Shaping a Minibinder to a Na+/H+ Antiporter Subunit

A lone histidine, set on a strand, marks one end of the binding site on this Na+/H+ ion antiporter subunit from Actinomycetes. Beyond it lie loops and a largely hydrophobic helical face. The starting binder had 65 residues in three helices.

Target sequence: MTALRRIRRLAALVLTFADQLVRANFEVTRTVVTPGTVEAAVLALDLETDNPWLITTLANLVSLTPGTLTLDVAEDRGSIYVHVLATRPLEERREDLRRMQRRLLEAVG

Starting binder: DKELIKDFKKIVKNNFKKAKKIFKKGSKLSAILSIFVFLYSLHMDLQKLLVKYTDPEIYEILINQ

Computed backbone of the complex, before any changes:
């Protein structure tokens, strides 16, 4: 029953992704309507891969995270530039981004 | 702020219209796709709105790409 298991796995993935999108929309909406918007910064995240598919995936994952938005990939492809809201310490944000890249690379490796 | 809320409402409305066009294609797959397009596009537009009100210079670069 490989086709049935594949369909069930896809449905679970779709539902998980939908749940995450709903939660992200809620969090960003809460930030928009909450008074006292904090300052922002641009962080450079060092890339640990040169695979364009993985870099694109990482950029989208970063942008899906509330309070972080990928701006561009450095011309040398050594870094991506990320706009972050300073609602949390910038060092903490940088480590979260490093962890996200690490997790992505581990998932495919 | 009142201007921010106005921009927020416009973004929601525009993304709903975009998703509705996909929904009207009438298939079960297009209905599912319309939900994901709405959620993904809305999220990205709202994040850009936050950039507009925190770093207007960066926002201008984003929209002129």
């Amino acid at each position: 029953m490989t086709a049935l298991r594949r369909i069930r796995r896809l449905a679970a993935l779709v539902l998980t992704f939908a749940d995450q999108l709903v939660r992200a929309n809620f969090e960003v909406t809460r930030t928009v309507v909450t008074p006292g918007t904090v300052e922002a910064a641009v962080l450079a995240l060092d890339l640990e891969t040169d695979n364009p598919w993985l870099i694109t995936t990482l950029a989208n994952l970063v942008s899906l995270t509330p309070g972080t938005l990928t701006l561009d990939v450095a011309e040398d492809r050594g870094s991506i530039y990320v706009h972050v809201l300073a609602t949390r310490p910038l060092e903490e944000r940088r480590e979260d981004l490093r962890r996200m890249q690490r997790r992505l690379l581990e998932a495919v490796g | 702020d009142k201007e921010l809320i106005k921009d927020f409402k416009k973004i929601v409305k525009n993304n709903f219209k975009k998703a509705k066009k996909i929904f009207k294609k009438g298939s079960k797959l297009s209905a599912i796709l319309s939900i994901f397009v709405f959620l993904y596009s809305l999220h990205m537009d709202l994040q850009k709105l936050l950039v507009k009100y925190t770093d207007p210079e960066i926002y201008e670069i984003l929209i002129n790409q």

Nothing was measured in a laboratory: every structure and outcome was computed. Each step applied two mutations to the best binder so far, the template, which changed only when bettered.

In step 1, the L39V/L62A variant was predicted to bind far more weakly than the template. L39, in the binder's second helix, had rested against target L21 and V22, and L62, in the third, against target L71. No reliable pose emerged, perhaps because shorter side chains left hydrophobic gaps.

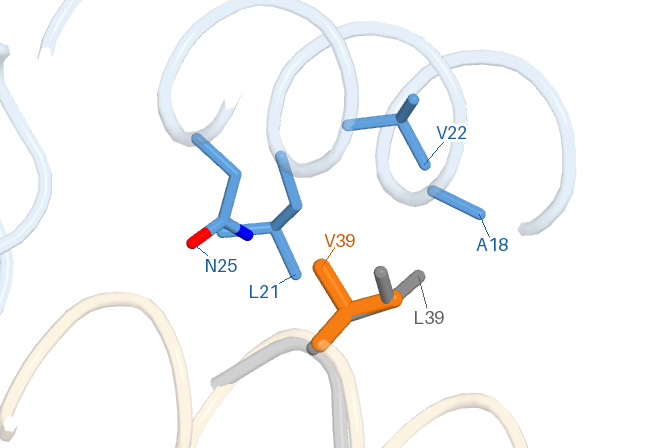
L39V beside target L21, V22 and N25, with the old side chain gray, the new one orange and target residues blue. The close-ups each come from a single predicted structure, whose polar contacts are dashed; the description keeps to bonds found in a majority of the models.

According to the model, Y40F with V51I greatly decreased binding in step 2. The positions still met target L64 and H83, respectively, but binder H43 lost a hydrogen bond to the target L64 backbone. These conservative changes may have shifted the helix.

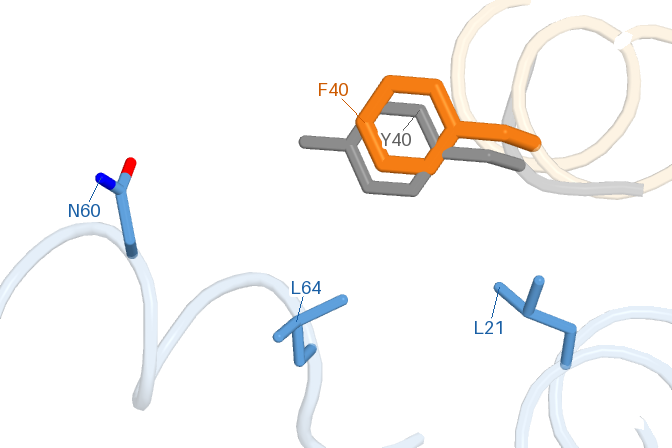
Y40F with target L21, N60 and L64.

Modelled with the target, step 3's L39Q/I58R variant seemed a far weaker binder and had no dependable pose. Polar side chains probably suited neither target L21 and V22 nor target L71, which I58 had covered.

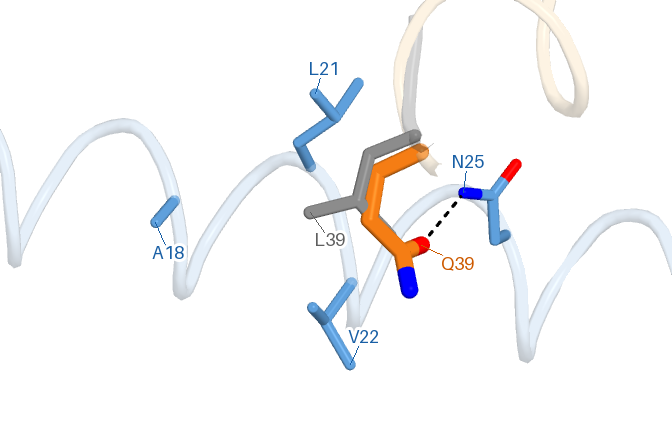
L39Q with target L21, V22 and N25.

In step 4, L4W with Q47L appeared to impair predicted binding severely, leaving the pose uncertain. L4, in the first helix, had touched target V32. Q47, in the second, had hydrogen-bonded to the target backbone at S63, T65, G67 and T68, which a leucine side chain cannot do.

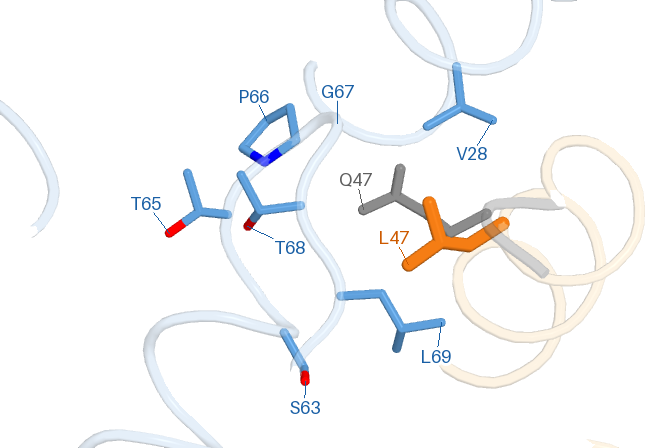
Q47L with target S63, T65, G67 and T68.

The F36Y/L42F variant of step 5 had a far looser predicted grip. F36 had nestled among target V14, F17, A18 and L21; tyrosine gained a hydrogen bond to the V14 backbone but lost L21. F42 only grazed target N25, and binder H43 lost its bond there. The new bond apparently could not offset the poorer fit.

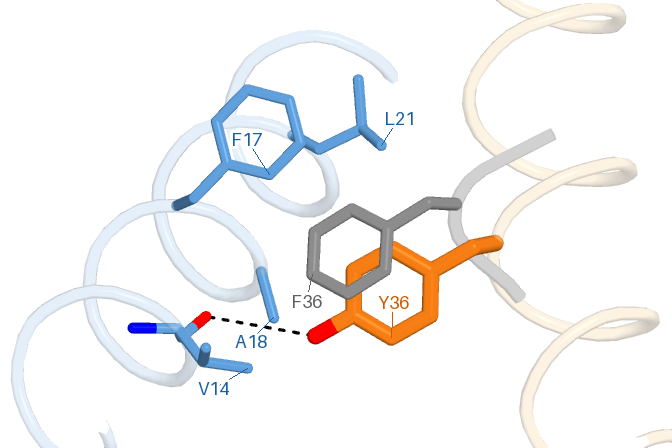
F36Y with target V14, F17, A18 and L21.

With H43V and Q65I in step 6, the hold on the target was expected to weaken sharply, and no trustworthy pose remained. Binder Q65 had been peripheral, whereas H43 had lain against target A24, L64 and P66 and bonded to the S63 and L64 backbone. Valine lacks that reach and polarity.

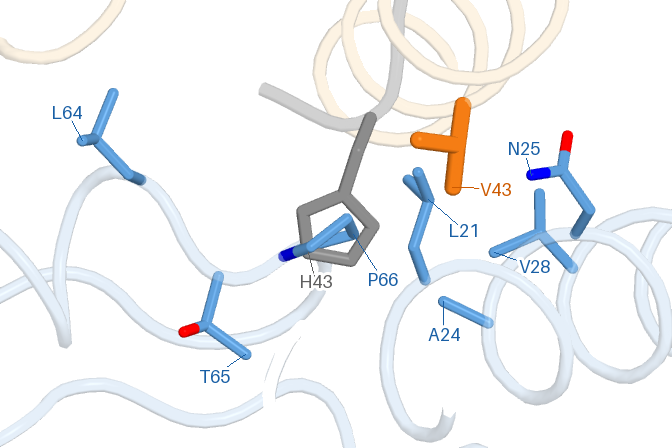
H43V with target A24, L64 and P66.

Step 7's L46Y/Q47M variant was computed to be a much weaker binder, with no settled pose. Both original residues had touched target V28. Methionine is roughly as long as glutamine but lacks its amide, so lost backbone bonds were again a plausible cause.

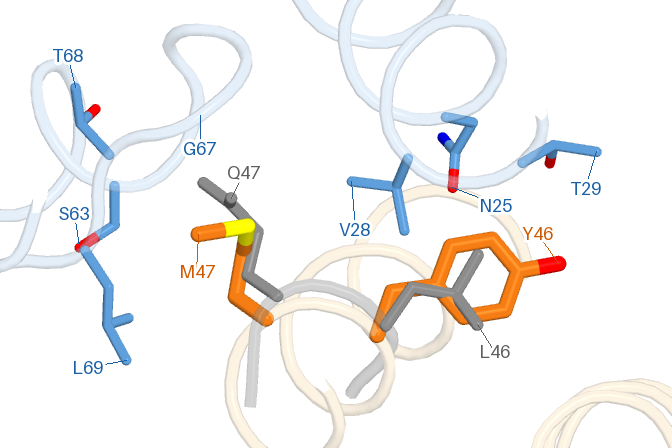
Q47M and L46Y with target V28, S63, G67 and T68.

In the model, M44F with L62I strongly decreased binding in step 8. F44 left target S63 and L64 for L69, I62 lost target L71, and binder H43 and Q47 each gave up backbone bonding. The rigid ring may have displaced these neighbours.

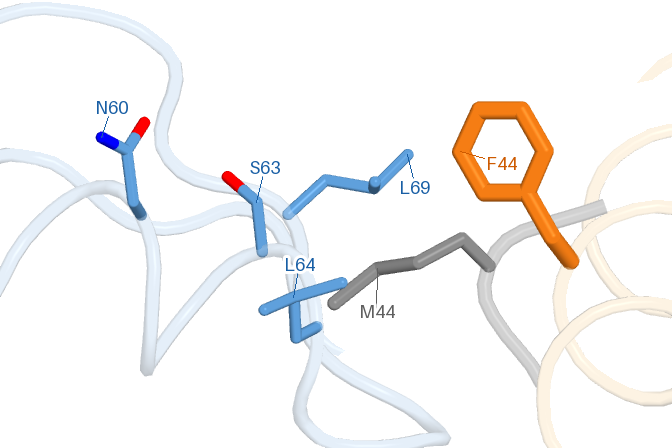
M44F with target S63, L64 and L69.

The F36H/L46K variant of step 9 seemed far weaker in modelling and could not be placed reliably. It brought a polar ring to the hydrophobic patch around target F17 and a charge beside target V28, either potentially costly to bury.

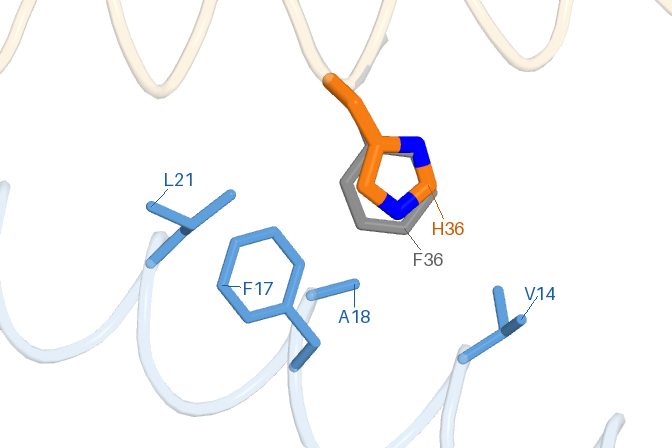
F36H with target V14, F17, A18 and L21.

In step 10, L4R with I61K appeared to improve predicted binding. R4 kept leucine's contact with target V32 and added hydrogen bonds to the V32 and T34 backbone, as suits arginine at a helix end with exposed carbonyls. Position 61 had no steady contact before or after, so R4 was the likelier, though unproven, contributor. Both mutations entered the template.

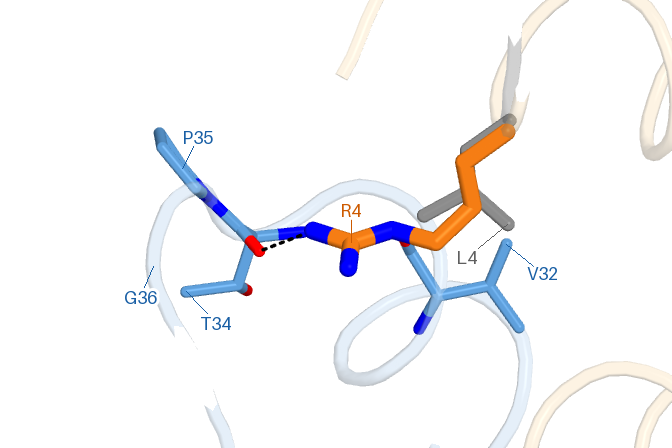
L4R with target V32, T34 and G36.

The predicted grip of step 11's M44L/V51H variant was far looser, and its pose unresolved. Branched leucine may have fitted target S63 and L64 less well than flexible methionine, or histidine may have crowded target H83.

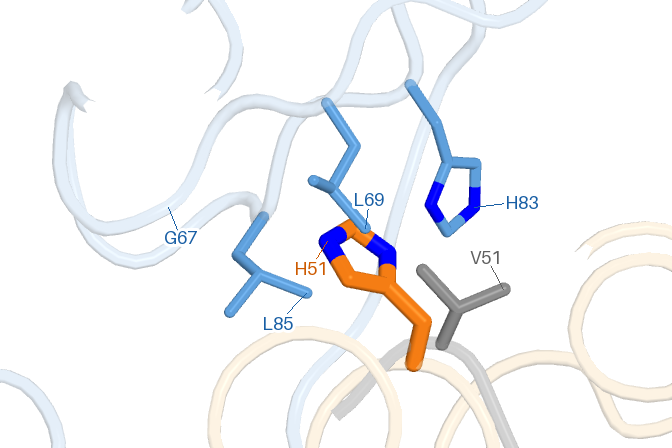
V51H with target L69, H83 and L85.

With H43Y and V51Y in step 12, binding was expected to weaken greatly. Yet Y43 kept histidine's hydrogen bonds, and Y51 added bonds to target H83 while reaching L69 and L85. Binder M44 lost target L64, Q47 lost V28 and Y40 its bond to N60, but the contacts hardly explained so large a drop.

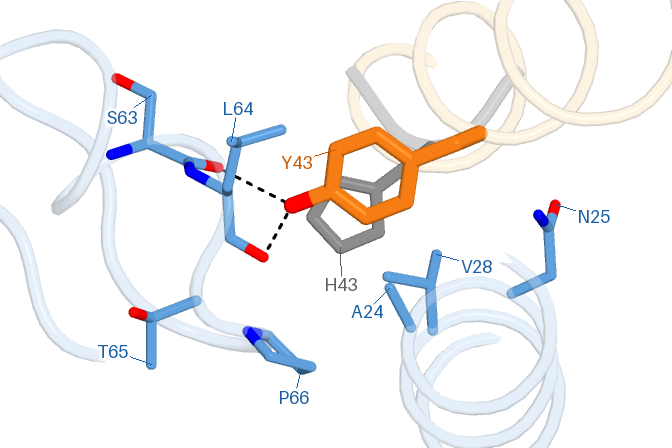
H43Y with target A24, V28, S63 and L64.

In step 13, the D1Y/R4L variant was a far weaker predicted binder, lacking a credible pose. D1 had touched target P35, and restoring leucine removed R4's side-chain hydrogen bonding. This fitted a role for arginine without isolating it.

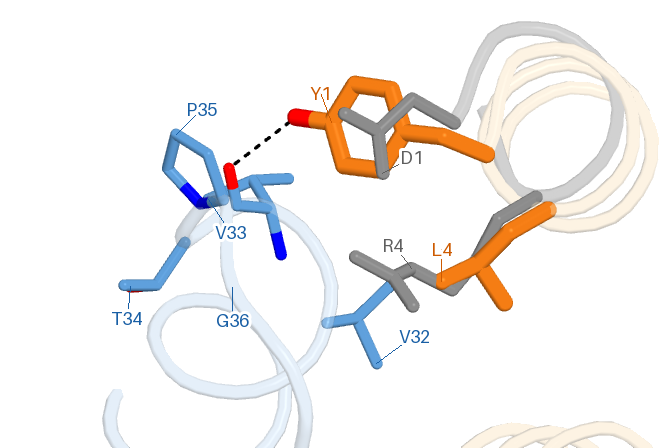
R4L and D1Y with target V32, T34 and P35.

According to the model, T54S with D55H increased binding in step 14. S54, late in the second helix, kept threonine's contact with target V38 and bond to H83 but left A40. In the adjoining loop, H55 traded aspartate's bond to target H83 for packing against A40, A41 and H83. The smaller serine may have made room for the ring. R4 also bonded to the target G36 backbone, and both mutations were carried forward.

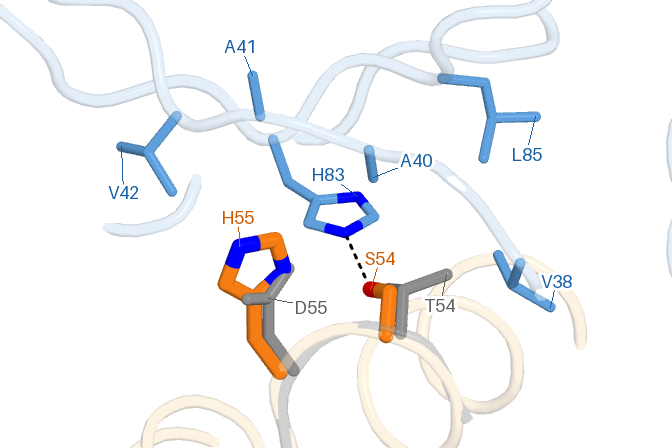
T54S and D55H with target V38, A40, A41 and H83.

Step 15's F36L/H43Q variant, modelled in complex, seemed far weaker. L36 retained only target F17, Q43 lost target L64 and P66, and binder Q47 lost its bonds to target T65 and G67. Neither replacement seemed to fill the space of the original ring.

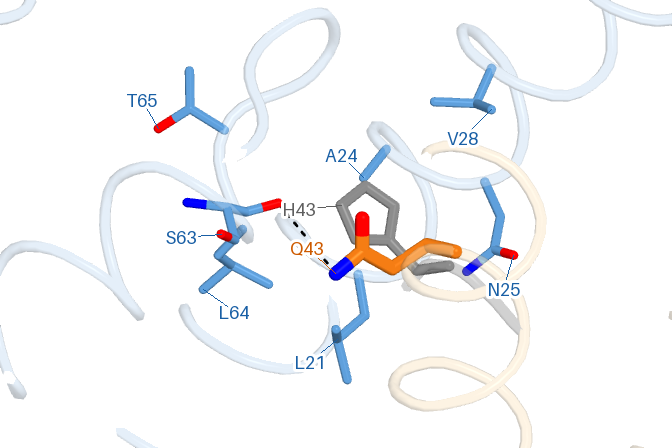
H43Q with target A24, N25, S63 and L64.

In step 16, L42R with L46F appeared to impair predicted binding badly, and no convincing pose was found. The leucines had lain against target N25 and V28, where larger side chains may not have fitted.

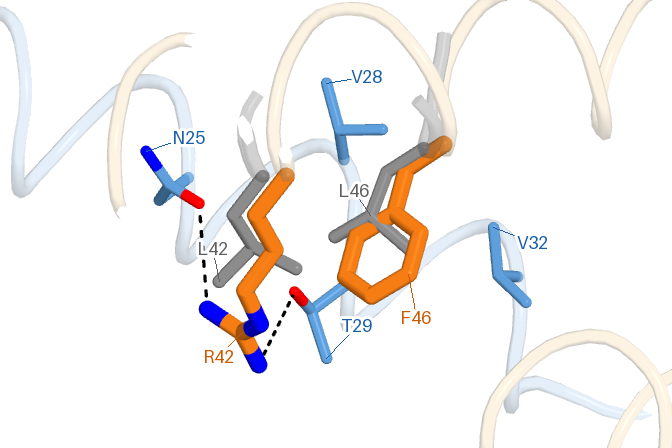
L46F and L42R with target N25, V28 and T29.

The F36W/Q47L variant of step 17 had a much looser computed grip. W36 kept phenylalanine's partners. L47 lay against target G67, T68, L69 and L85 without glutamine's hydrogen bonds, and binder H43 lost its bonds to target S63 and L64. Hydrophobic contact seemed a poor substitute here.

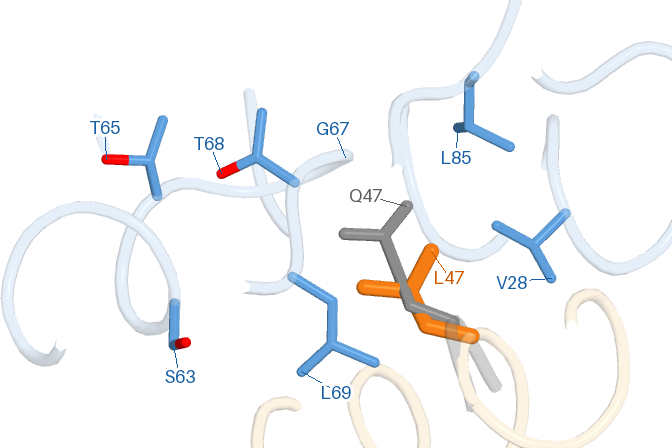
Q47L with target G67, T68, L69 and L85.

With L46Q and H55F in step 18, binding was expected to stay about the same. Q46 still touched target V28 and added hydrogen bonds to N25 and T29, while F55 kept histidine's partners and reached target V42. The extra contacts brought no clear gain, and the template stood.

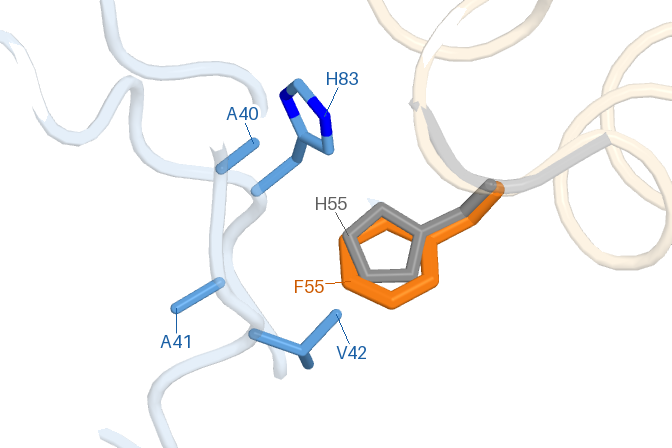
H55F with target A40, A41, V42 and H83.

In step 19, the V51L/Q65D variant was predicted to bind far more weakly. L51 kept target H83 and reached L71, while D65 lost glutamine's faint touch on L71. The contacts gave no clear cause, although every larger residue tried at binder position 51 belonged to a losing pair.

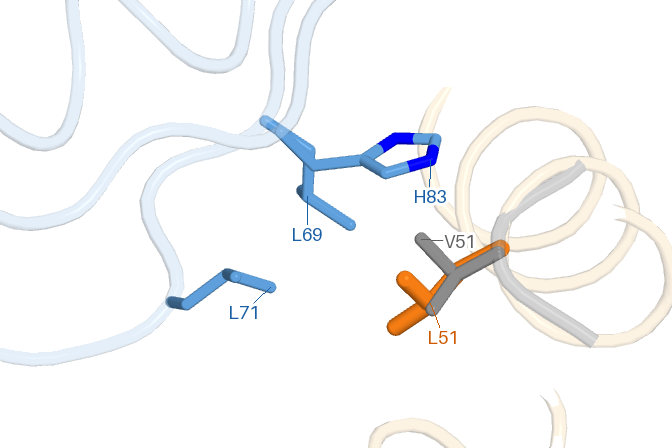
V51L with target L69, L71 and H83.

The best design came from step 14 and carried L4R, T54S, D55H and I61K. Its modelled interface was confident, and it was predicted to bind far better than the start.

Final binder: DKERIKDFKKIVKNNFKKAKKIFKKGSKLSAILSIFVFLYSLHMDLQKLLVKYSHPEIYEKLINQ

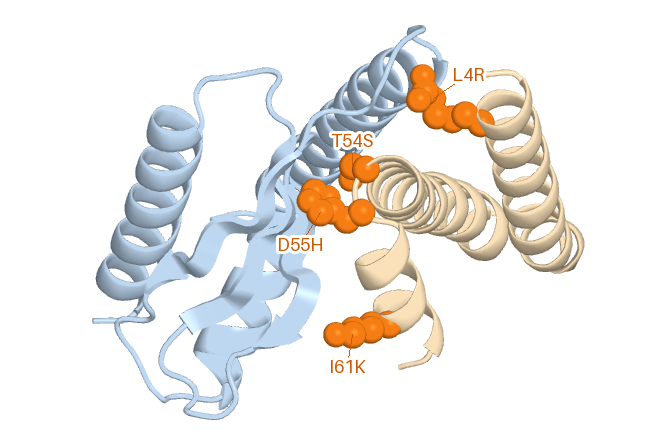
The final complex, with the target pale blue, the binder pale orange and changed side chains as orange spheres.

For this target, the predictions favor a closely fitted second helix, though paired mutations leave individual roles inferred. Binder F36 and L39 supply hydrophobic bulk for the target helix from V14 to V22. H43 and Q47 supply hydrogen bonds to the target backbone between S63 and T68, supported by Y40 and flexible M44. Position 51 seems best kept small, and 46 accepts leucine or glutamine.

The predicted gains lay at the edges: arginine at binder position 4 for the backbone around target T34, and serine at 54 with a ring at 55 beside target A40 and H83. The predictions argue against shrinking the hydrophobic anchors or making them polar, replacing Q47 with a nonpolar residue, and crowding the central helix, even where added bulk makes new contacts.